# Mutating a nanobody against cytosine deaminase

Our target was cytosine deaminase from Jeotgalibaca dankookensis, an enzyme that converts cytosine to uracil.

Target sequence: MTNILIRNAHLKDEQPTTDIKISGSKIIEIGNNLVNDNDALEIDAEGNVVLPTFIESHIHPDKAFLEERKPNVSGTLAEALKNTAELKAKYTYDDVFSRAQRLIKWSIRNGTTIMRAIPDVDPFEETLGVRVLVDLREKYKDLLDMQICAFPQEGIVRHPEVYDMMEESIKMGADIVGGCPYSEDSIEDTKKHIEMVFCFGSKI

The binder, a nanobody, began as this sequence: EVQLVESGGGLVQAGESLRLSCAASGSSISNDNVGWYRQPPGKQREGVAAIVRKDIILYAESVKGRFAISKANAKNTVYLQMNSLRPEDTAVYYCKVTRDGVFYWGQGTQVTVSS

A model of the two together, with the target as the first chain:
């Protein structure tokens, strides 16, 4: 259990700086000239702003930094989709891991402590993105709380193998299932898609 | 603990029909998800048809309207009726059973469709 004493923090405009005492995961005291009586690590905020950490509610770490490999020269959505489809077929564990980790580290450095990661689950990537993110969630669990949302980017009804991949993703550790009914071929199939997403969610 | 054996493959002319069978042994598949996959020459294995949650039927777009999956629980067997076959349906066809997140595969049966 790490104890922290933050000195000289600016919490609100037009107010003097204050100290913040933290025991483990909880703020236990806010006040002036707090005593370090629990062997806390002292951090001097130097009068800088201290804020609650950020929440990233929608991010795709499995797709991170793909433009570095195949730049979107026109800047269009159509080119972005084409480039992603071409690269997705060539994903490896190490490739996805390194790119997703780079994004996670950037997010942590910029003050994010809660992240909803949304890997694709489809015929091209299969469950690879989920597997990588489960491993990265464990690796960074002391710095970041990660929710993993299995996302059927290419549909389920039109891709029967994705049904099993969604179930596998839940077993592997996905916390949430998403839906992409826009990817199905008809309104009838959209309804089947939605029904199946609710069924997957009841298994979590 | 379930073993799957596919049969019914072969060489046919375009426009003809075949019926694949997948006989399961070792235990009943009545409560399992079942499906057919195929691997065309030089390509990745792809899903063809499935029956999930007892009665929800899924088809790949390329076979919808031509293929029909069915399951005979009394015979512990999964079928794939393949009508209006095309050369692009040429593949090794695999039966798959999913039980509690575990996948069971057959060894496959070759289907070759000549023009």
């Amino acid at each position: 259990m790490t104890n922290i004493l933050i000195r000289n923090a600016h919490l609100k405009d037009e107010q003097p700086t204050t100290d913040i005492k933290i025991s483990g995961s909880k703020i236990i005291e806010i006040g002036n000239n707090l005593v370090n009586d629990n062997d806390a690590l002292e951090i001097d905020a130097e009068g800088n702003v201290v804020l609650p950490t950020f929440i990233e509610s929608h991010i795709h770490p499995d797709k991170a930094f793909l433009e570095e490999r195949k730049p979107n020269v026109s800047g269009t959505l159509a080119e972005a989709l084409k480039n992603t489809a071409e690269l997705k077929a060539k994903y490896t564990y190490d490739d996805v891991f390194s790119r997703a980790q780079r994004l996670i580290k950037w997010s942590i450095r910029n003050g994010t402590t809660i992240m909803r990661a949304i890997p694709d689950v489809d015929p091209f990537e299969e469950t690879l993105g989920v597997r990588v993110l489960v491993d990265l969630r464990e690796k960074y669990k002391d710095l970041l709380d990660m929710q993993i949302c299995a996302f059927p980017q290419e549909g389920i009804v039109r891709h029967p193998e994705v049904y099993d991949m969604m179930e596998e993703s839940i077993k592997m550790g996905a916390d949430i299932v998403g839906g992409c009914p826009y990817s199905e071929d008809s309104i009838e199939d959209t309804k089947k898609h939605i029904e199946m997403v609710f069924c997957f969610g009841s298994k979590i | 603990e379930v073993q799957l054996v596919e049969s019914g493959g072969g060489l046919v002319q375009a426009g003809e029909s075949l019926r694949l069978s997948c006989a399961a042994s070792g235990s009943s598949i009545s409560n399992d998800n079942v499906g057919w996959y195929r691997q065309p020459p030089g390509k990745q294995r792809e899903g063809v048809a499935a029956i999930v949650r007892k009665d929800i039927i899924l088809y790949a777009e390329s076979v919808k309207g031509r293929f029909a999956i069915s399951k005979a629980n009394a015979k512990n067997t999964v079928y794939l009726q393949m009508n209006s076959l095309r050369p692009e349906d040429t593949a090794v066809y695999y039966c798959k059973v999913t039980r509690d997140g575990v996948f069971y595969w057959g060894q496959g049966t070759q289907v070759t469709v000549s023009s």

The site on the target was largely acidic and spanned two helical stretches, Pro160 to Lys171 and Asp189 to Cys199, plus nearby loops. At the outset, binder Leu58 in CDR2 lay against target Val157, Pro160, Tyr163 and Met196, while CDR3 gathered around target Asp164. Numbering ran sequentially along each chain, and from here on, residues numbered up to 115 are the binder's and higher ones are the target's.

Nothing was measured in a lab: every structure was modelled, and every effect was judged by computation. Each trial mutated the running best and was compared with it.

## Asn33→Thr + Val102→Leu

With Asn33→Thr + Val102→Leu, predicted binding was sharply reduced. Asn33 in CDR1 had only brushed Tyr163, Asp164 and Glu167, and Val102 in CDR3 had no steady partner. The variant could not be placed reliably on the target, and such faint contacts did not explain why. We kept the starting design.

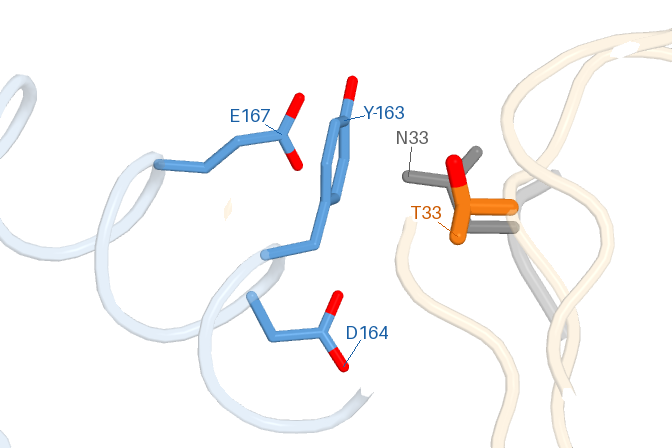
Asn33→Thr is shown near target Tyr163, Asp164 and Glu167, with the old side chain gray, the new one orange and target residues blue. Here and below, any dashes link polar atoms that lie close in one sampled model; some don't hold up in repeat predictions, and the text doesn't count them.

## Tyr59→Asn

Tyr59→Asn improved predicted binding. In CDR2, the tyrosine had grazed Val157, Arg158 and Pro160, whereas Asn59 made a backbone-to-backbone hydrogen bond with Val157. Since that bond used no side-chain atoms, I inferred that removing the ring let the two main chains meet. This became the running best.

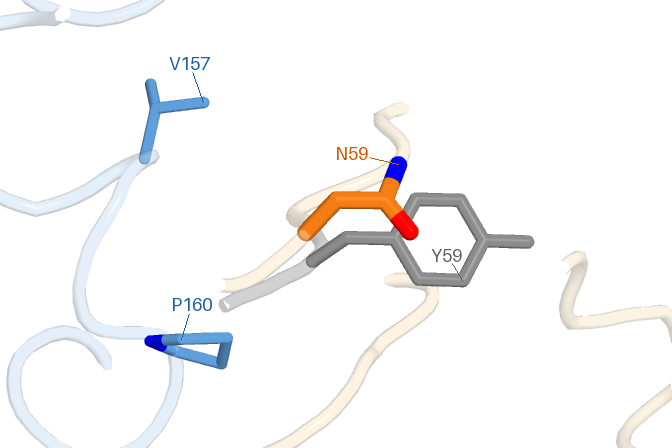
Tyr59→Asn is shown beside target Val157 and Pro160.

## Asn33→Ile + Val52→Lys + Gly101→Tyr + Phe103→Arg

Asn33→Ile + Val52→Lys + Gly101→Tyr + Phe103→Arg made the nanobody far less likely to bind, by the model. Val52 had rested on Tyr163 and Phe103 on Asp164, while Asn33 and Gly101 were marginal. No dependable arrangement emerged. Putting charges at two packing positions may have been costly, even on an acidic surface, and the set was dropped.

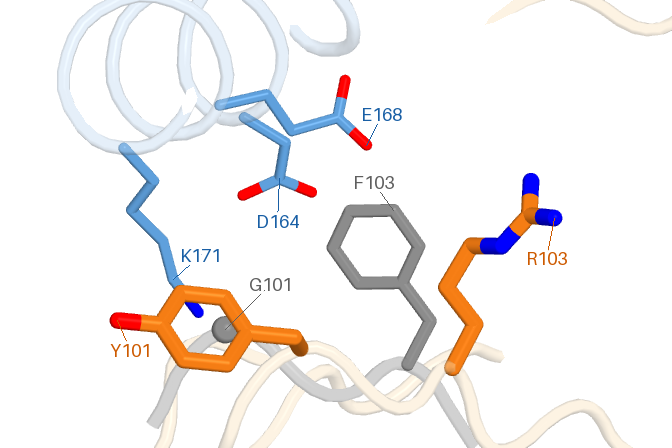
Gly101→Tyr and Phe103→Arg are laid onto the earlier pose, near target Asp164, Glu168 and Lys171.

## Ala50→Thr

Computed binding fell steeply with Ala50→Thr alone. This CDR2 alanine had made only glancing contact with Pro160, yet with threonine the model found no convincing complex. The contacts gave no clear reason, though a branched side chain may have lacked room. Alanine stayed.

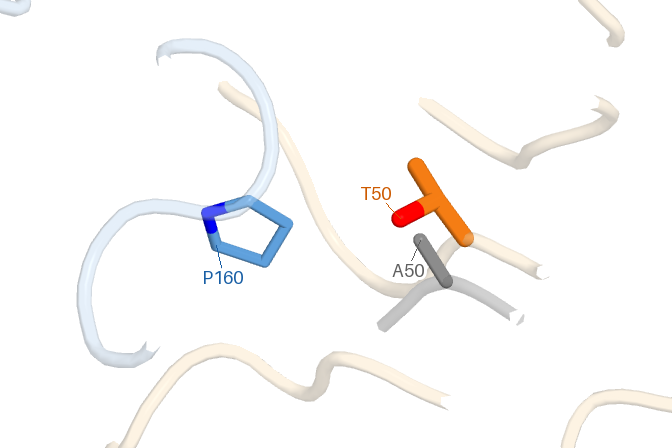
Ala50→Thr is shown beside target Pro160.

## Arg53→Val + Lys96→Ser

Arg53→Val + Lys96→Ser was predicted to destabilize the complex severely. Arg53 in CDR2 had leaned on Cys199, close to the like charge of Lys203, and Lys96 in CDR3 had formed a salt bridge with Asp164. The variant's position became uncertain. Serine could not supply that bridge, a plausible cause, although the pair was not tested separately. Neither was kept.

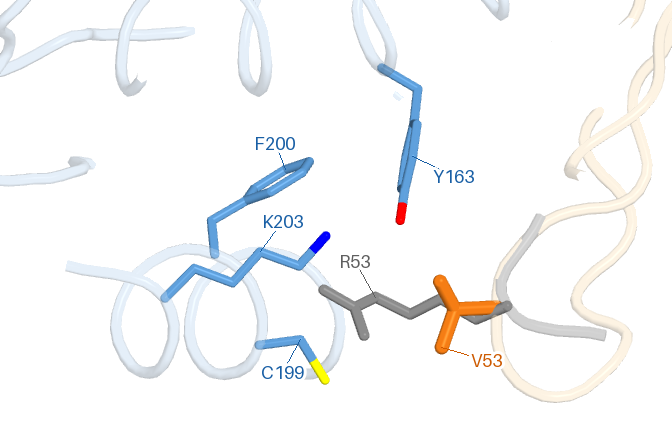
Arg53→Val is laid onto the earlier pose, among target Tyr163, Cys199, Phe200 and Lys203.

## Val52→Phe + Arg53→Gln + Leu58→Val + Lys96→Arg

The variant with Val52→Phe + Arg53→Gln + Leu58→Val + Lys96→Arg was predicted to bind more weakly. It also docked differently. Phe52 left Tyr163 for Glu126, Glu161 and Met165, and Arg96 paired with Glu126 instead of Asp164. Gln53 only skimmed Asp164, and Val58, having lost leucine's hydrophobic patch, only skimmed Glu161. The new contacts apparently did not repay the old, so the running best stood.

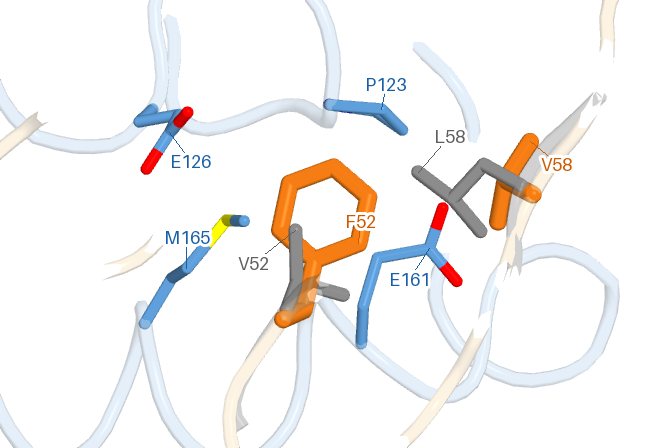
Val52→Phe and Leu58→Val are shown with the old binder laid onto the new pose, near target Pro123, Glu126, Glu161 and Met165.

## Asn33→Gly + Ile57→Leu + Leu58→Tyr + Gly101→Ala

After Asn33→Gly + Ile57→Leu + Leu58→Tyr + Gly101→Ala, computed binding went far down. Ile57 had hydrogen-bonded through its backbone to Lys192, next to Leu58 and its hydrophobic patch; the other two positions touched little. No trustworthy docking remained. Tyrosine may have been too bulky for leucine's place, but no mutation could be singled out, and all were discarded.

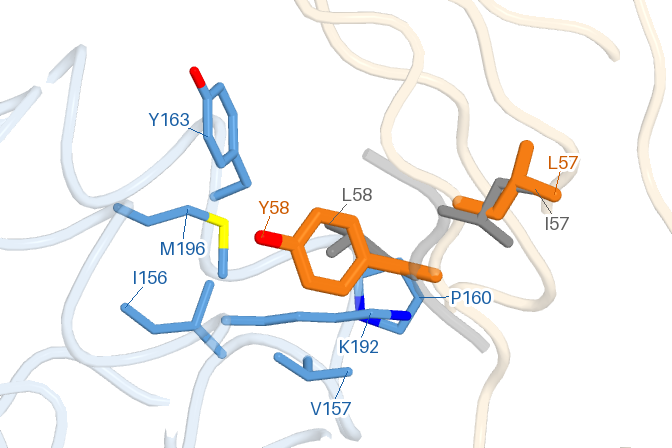
Leu58→Tyr and Ile57→Leu are laid onto the earlier pose, near target Val157, Pro160, Tyr163, Lys192 and Met196.

## Arg53→Lys + Ile57→Val + Leu58→Pro + Asn59→Asp

Arg53→Lys + Ile57→Val + Leu58→Pro + Asn59→Asp greatly reduced predicted binding. These CDR2 residues had contacted Cys199, Lys192, the hydrophobic patch and Val157, respectively, and the model could no longer settle on a complex. Proline restricts the main chain, so it could have disturbed the backbone bonds on either side. We kept none of them.

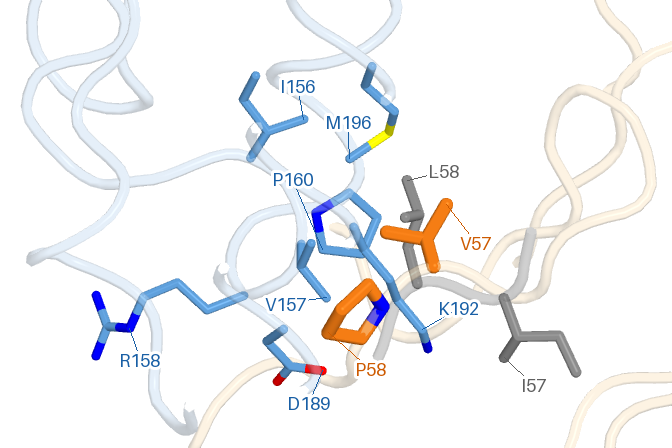
Leu58→Pro and Ile57→Val are laid onto the earlier pose, near target Val157, Pro160, Lys192 and Met196.

## Arg53→Lys + Ile57→Val + Asn59→Tyr + Asp100→Ser

With Arg53→Lys + Ile57→Val + Asn59→Tyr + Asp100→Ser, the model rated binding much less likely. Besides the contacts with Cys199, Lys192 and Val157, this put at risk a backbone hydrogen bond from Asp100 to Lys171. Placement was again unreliable. The starting design had docked with Tyr59, so that reversal was probably only part of the cause. The running best was unaltered.

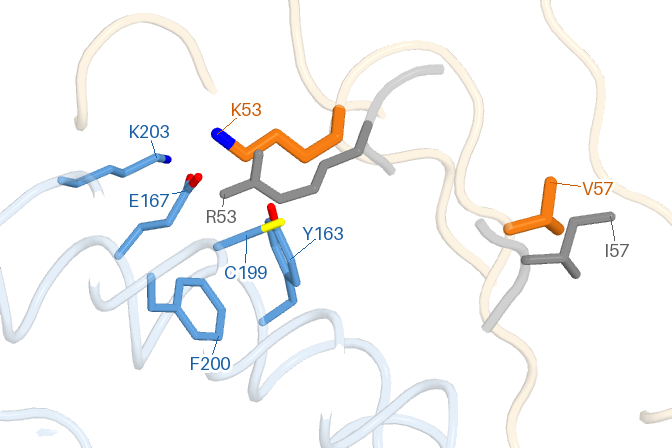
Arg53→Lys and Ile57→Val are shown with target Tyr163, Glu167, Cys199, Phe200 and Lys203.

## Asn59→Ile + Phe103→Tyr

Asn59→Ile + Phe103→Tyr was predicted to bind more tightly. Ile59 preserved the main-chain bond to Val157, showing that it did not need asparagine, and Tyr103 lay against Asp164 as phenylalanine had. A hydroxyl could suit these acidic surroundings, but the contacts were unchanged and did not account for the gain. Both mutations were carried forward.

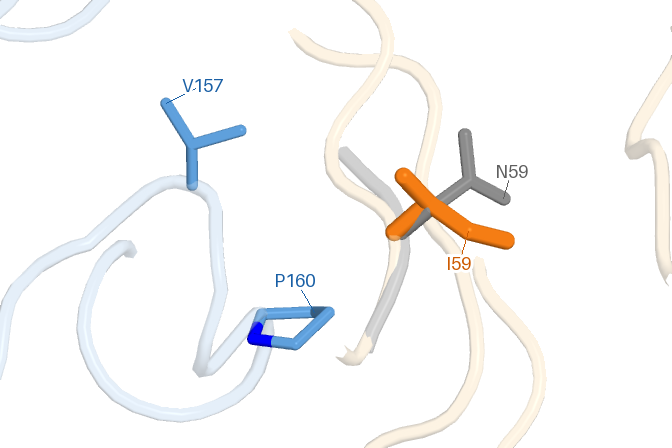
Asn59→Ile is shown beside target Val157 and Pro160.

## Ile56→Gln + Ile57→Leu + Asp100→Ala + Gly101→Ile

Predicted binding was heavily reduced by Ile56→Gln + Ile57→Leu + Asp100→Ala + Gly101→Ile. Ile56 in CDR2 had nestled against Lys192, Glu195 and Met196, Ile57 and Asp100 had made backbone bonds, and Gly101 had just reached Lys171. The variant had no credible fit. Polar glutamine may have packed poorly, or losing glycine may have strained CDR3. The set was abandoned.

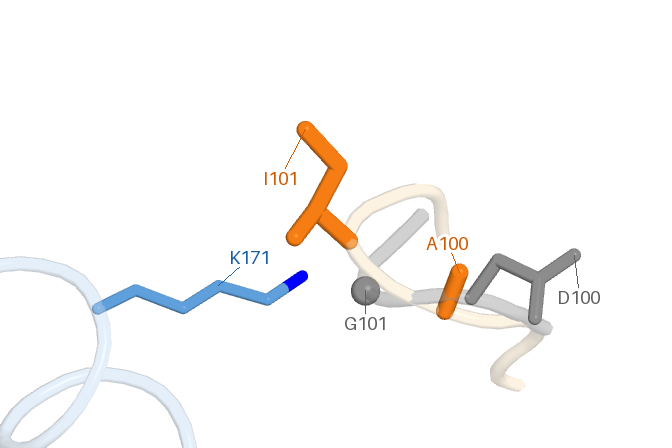
Gly101→Ile and Asp100→Ala are laid onto the earlier pose, beside target Lys171.

## Arg53→Ser + Tyr103→Asn

For Arg53→Ser + Tyr103→Asn, computed binding dropped a long way. Ser53 escaped the like charge of Lys203 and hydrogen-bonded to Tyr163, but gave up the contact with Cys199. Asn103 scarcely reached Asp164. Two small polar side chains seemingly sacrificed more packing than one hydrogen bond was worth, and neither was retained.

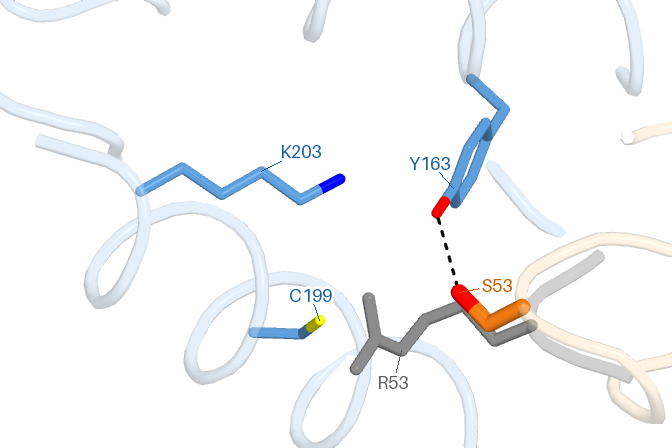
Arg53→Ser is shown among target Tyr163, Cys199 and Lys203.

## Ala50→Val + Ile57→Met + Ile59→Leu + Gly101→Arg

Ala50→Val + Ile57→Met + Ile59→Leu + Gly101→Arg was predicted to destabilize the complex greatly. Ile57 and Ile59 had held the backbone bonds to Lys192 and Val157, while Ala50 sat near Pro160 and Gly101 near Lys171. No clear docking survived. Valine echoed the earlier branched substitution at 50, and arginine could have repelled Lys171, but both explanations were conjecture. Nothing was carried forward.

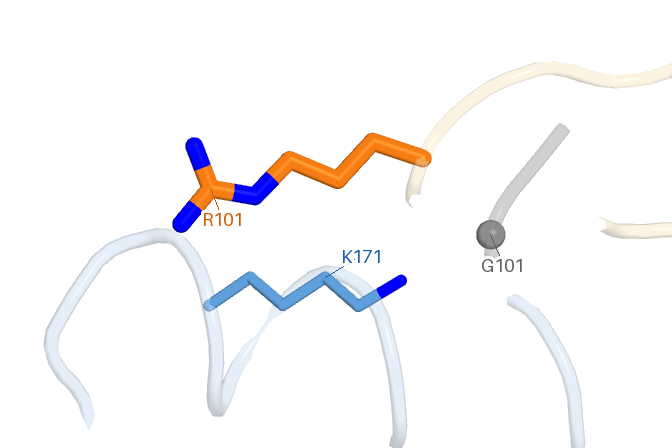
Gly101→Arg is shown beside target Lys171.

## Arg53→Val + Lys54→Arg + Ile59→Met + Arg99→Lys

Arg53→Val + Lys54→Arg + Ile59→Met + Arg99→Lys raised computed binding. Val53 sat against Tyr163 and Cys199, with no charge to oppose Lys203. Lys54 had lacked a steady partner, but Arg54 formed a salt bridge with Glu195 and touched Cys199. Met59 kept the Val157 bond, and position 99 stayed out of steady contact. Elsewhere, Asn33 now packed against Tyr163 and hydrogen-bonded to Asp164 and Glu167.

Positive charge seemed better placed near Glu195 than near Lys203, though credit belonged to the whole set, which became the running best. Seeing valine tolerated here also cast more suspicion on the earlier Lys96→Ser.

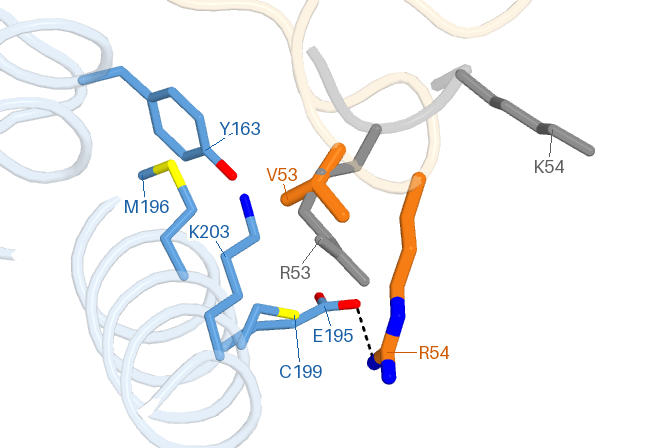
Arg53→Val and Lys54→Arg are shown with target Tyr163, Glu195, Met196, Cys199 and Lys203.

## Val53→Leu + Arg54→Ser + Met59→Tyr + Tyr103→Arg

With Val53→Leu + Arg54→Ser + Met59→Tyr + Tyr103→Arg, the nanobody was predicted to bind far more weakly. Leu53 kept Cys199 but lost Tyr163, Ser54 lost the salt bridge, and Tyr59 lost the Val157 bond. Arg103 still packed on Asp164 and bonded to its backbone, but lacked the hydrogen bond Tyr103 had by then made to Glu168. Asn33's contacts vanished too. A new hydrogen bond from framework Tyr37 to Asp164 apparently could not compensate, and the set was rejected.

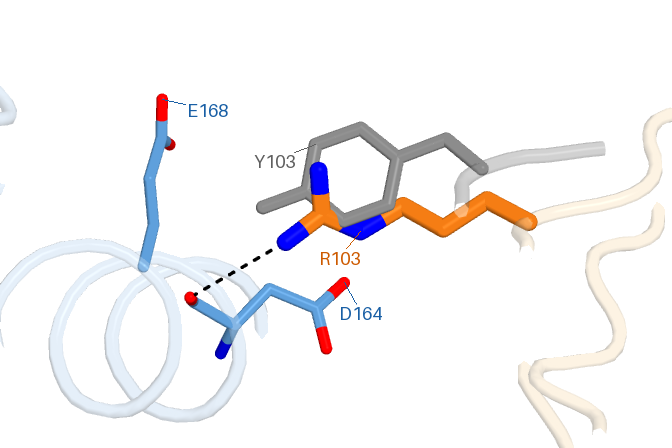
Tyr103→Arg is shown beside target Asp164 and Glu168.

## What this target wanted from a binder

The overall best carried Arg53→Val + Lys54→Arg + Tyr59→Met + Arg99→Lys + Phe103→Tyr. Its interface was modelled with confidence, and its predicted binding was greatly improved over the start.

Final sequence: EVQLVESGGGLVQAGESLRLSCAASGSSISNDNVGWYRQPPGKQREGVAAIVVRDIILMAESVKGRFAISKANAKNTVYLQMNSLRPEDTAVYYCKVTKDGVYYWGQGTQVTVSS

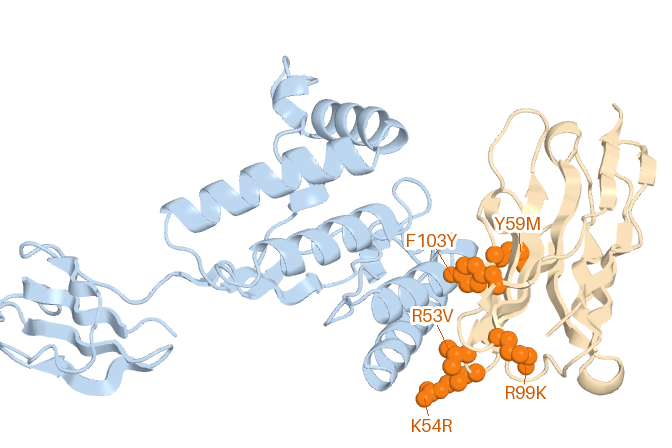
The final complex is shown with the target pale blue, the binder pale orange and the side chains that differ from the start as orange spheres.

The predictions favored aliphatic CDR2 side chains on the target's hydrophobic surface: Val52 and Val53 at Tyr163, Ile56 at Met196, and Leu58 across Val157, Pro160, Tyr163 and Met196. At 59, asparagine, isoleucine and methionine all allowed the backbone bond to Val157.

For the acidic residues, they favored positive charges and hydrogen-bond donors: Arg54 at Glu195, Lys96 and Thr98 at Asp164, Asn33 at Asp164 and Glu167, and aromatic Tyr103 at Asp164 and Glu168. The framework contributed untested contacts, with Tyr37 and Gly47 at Glu161 and Lys64 at Asp185 and Asp189.

The clearest things to avoid, by the model, were threonine at 50 and tyrosine at 59, each isolated by a single mutation. Replacing Asn33, Ile57, Leu58, Lys96 or Gly101 always accompanied weaker predicted binding, but only in combinations, so those warnings were less certain.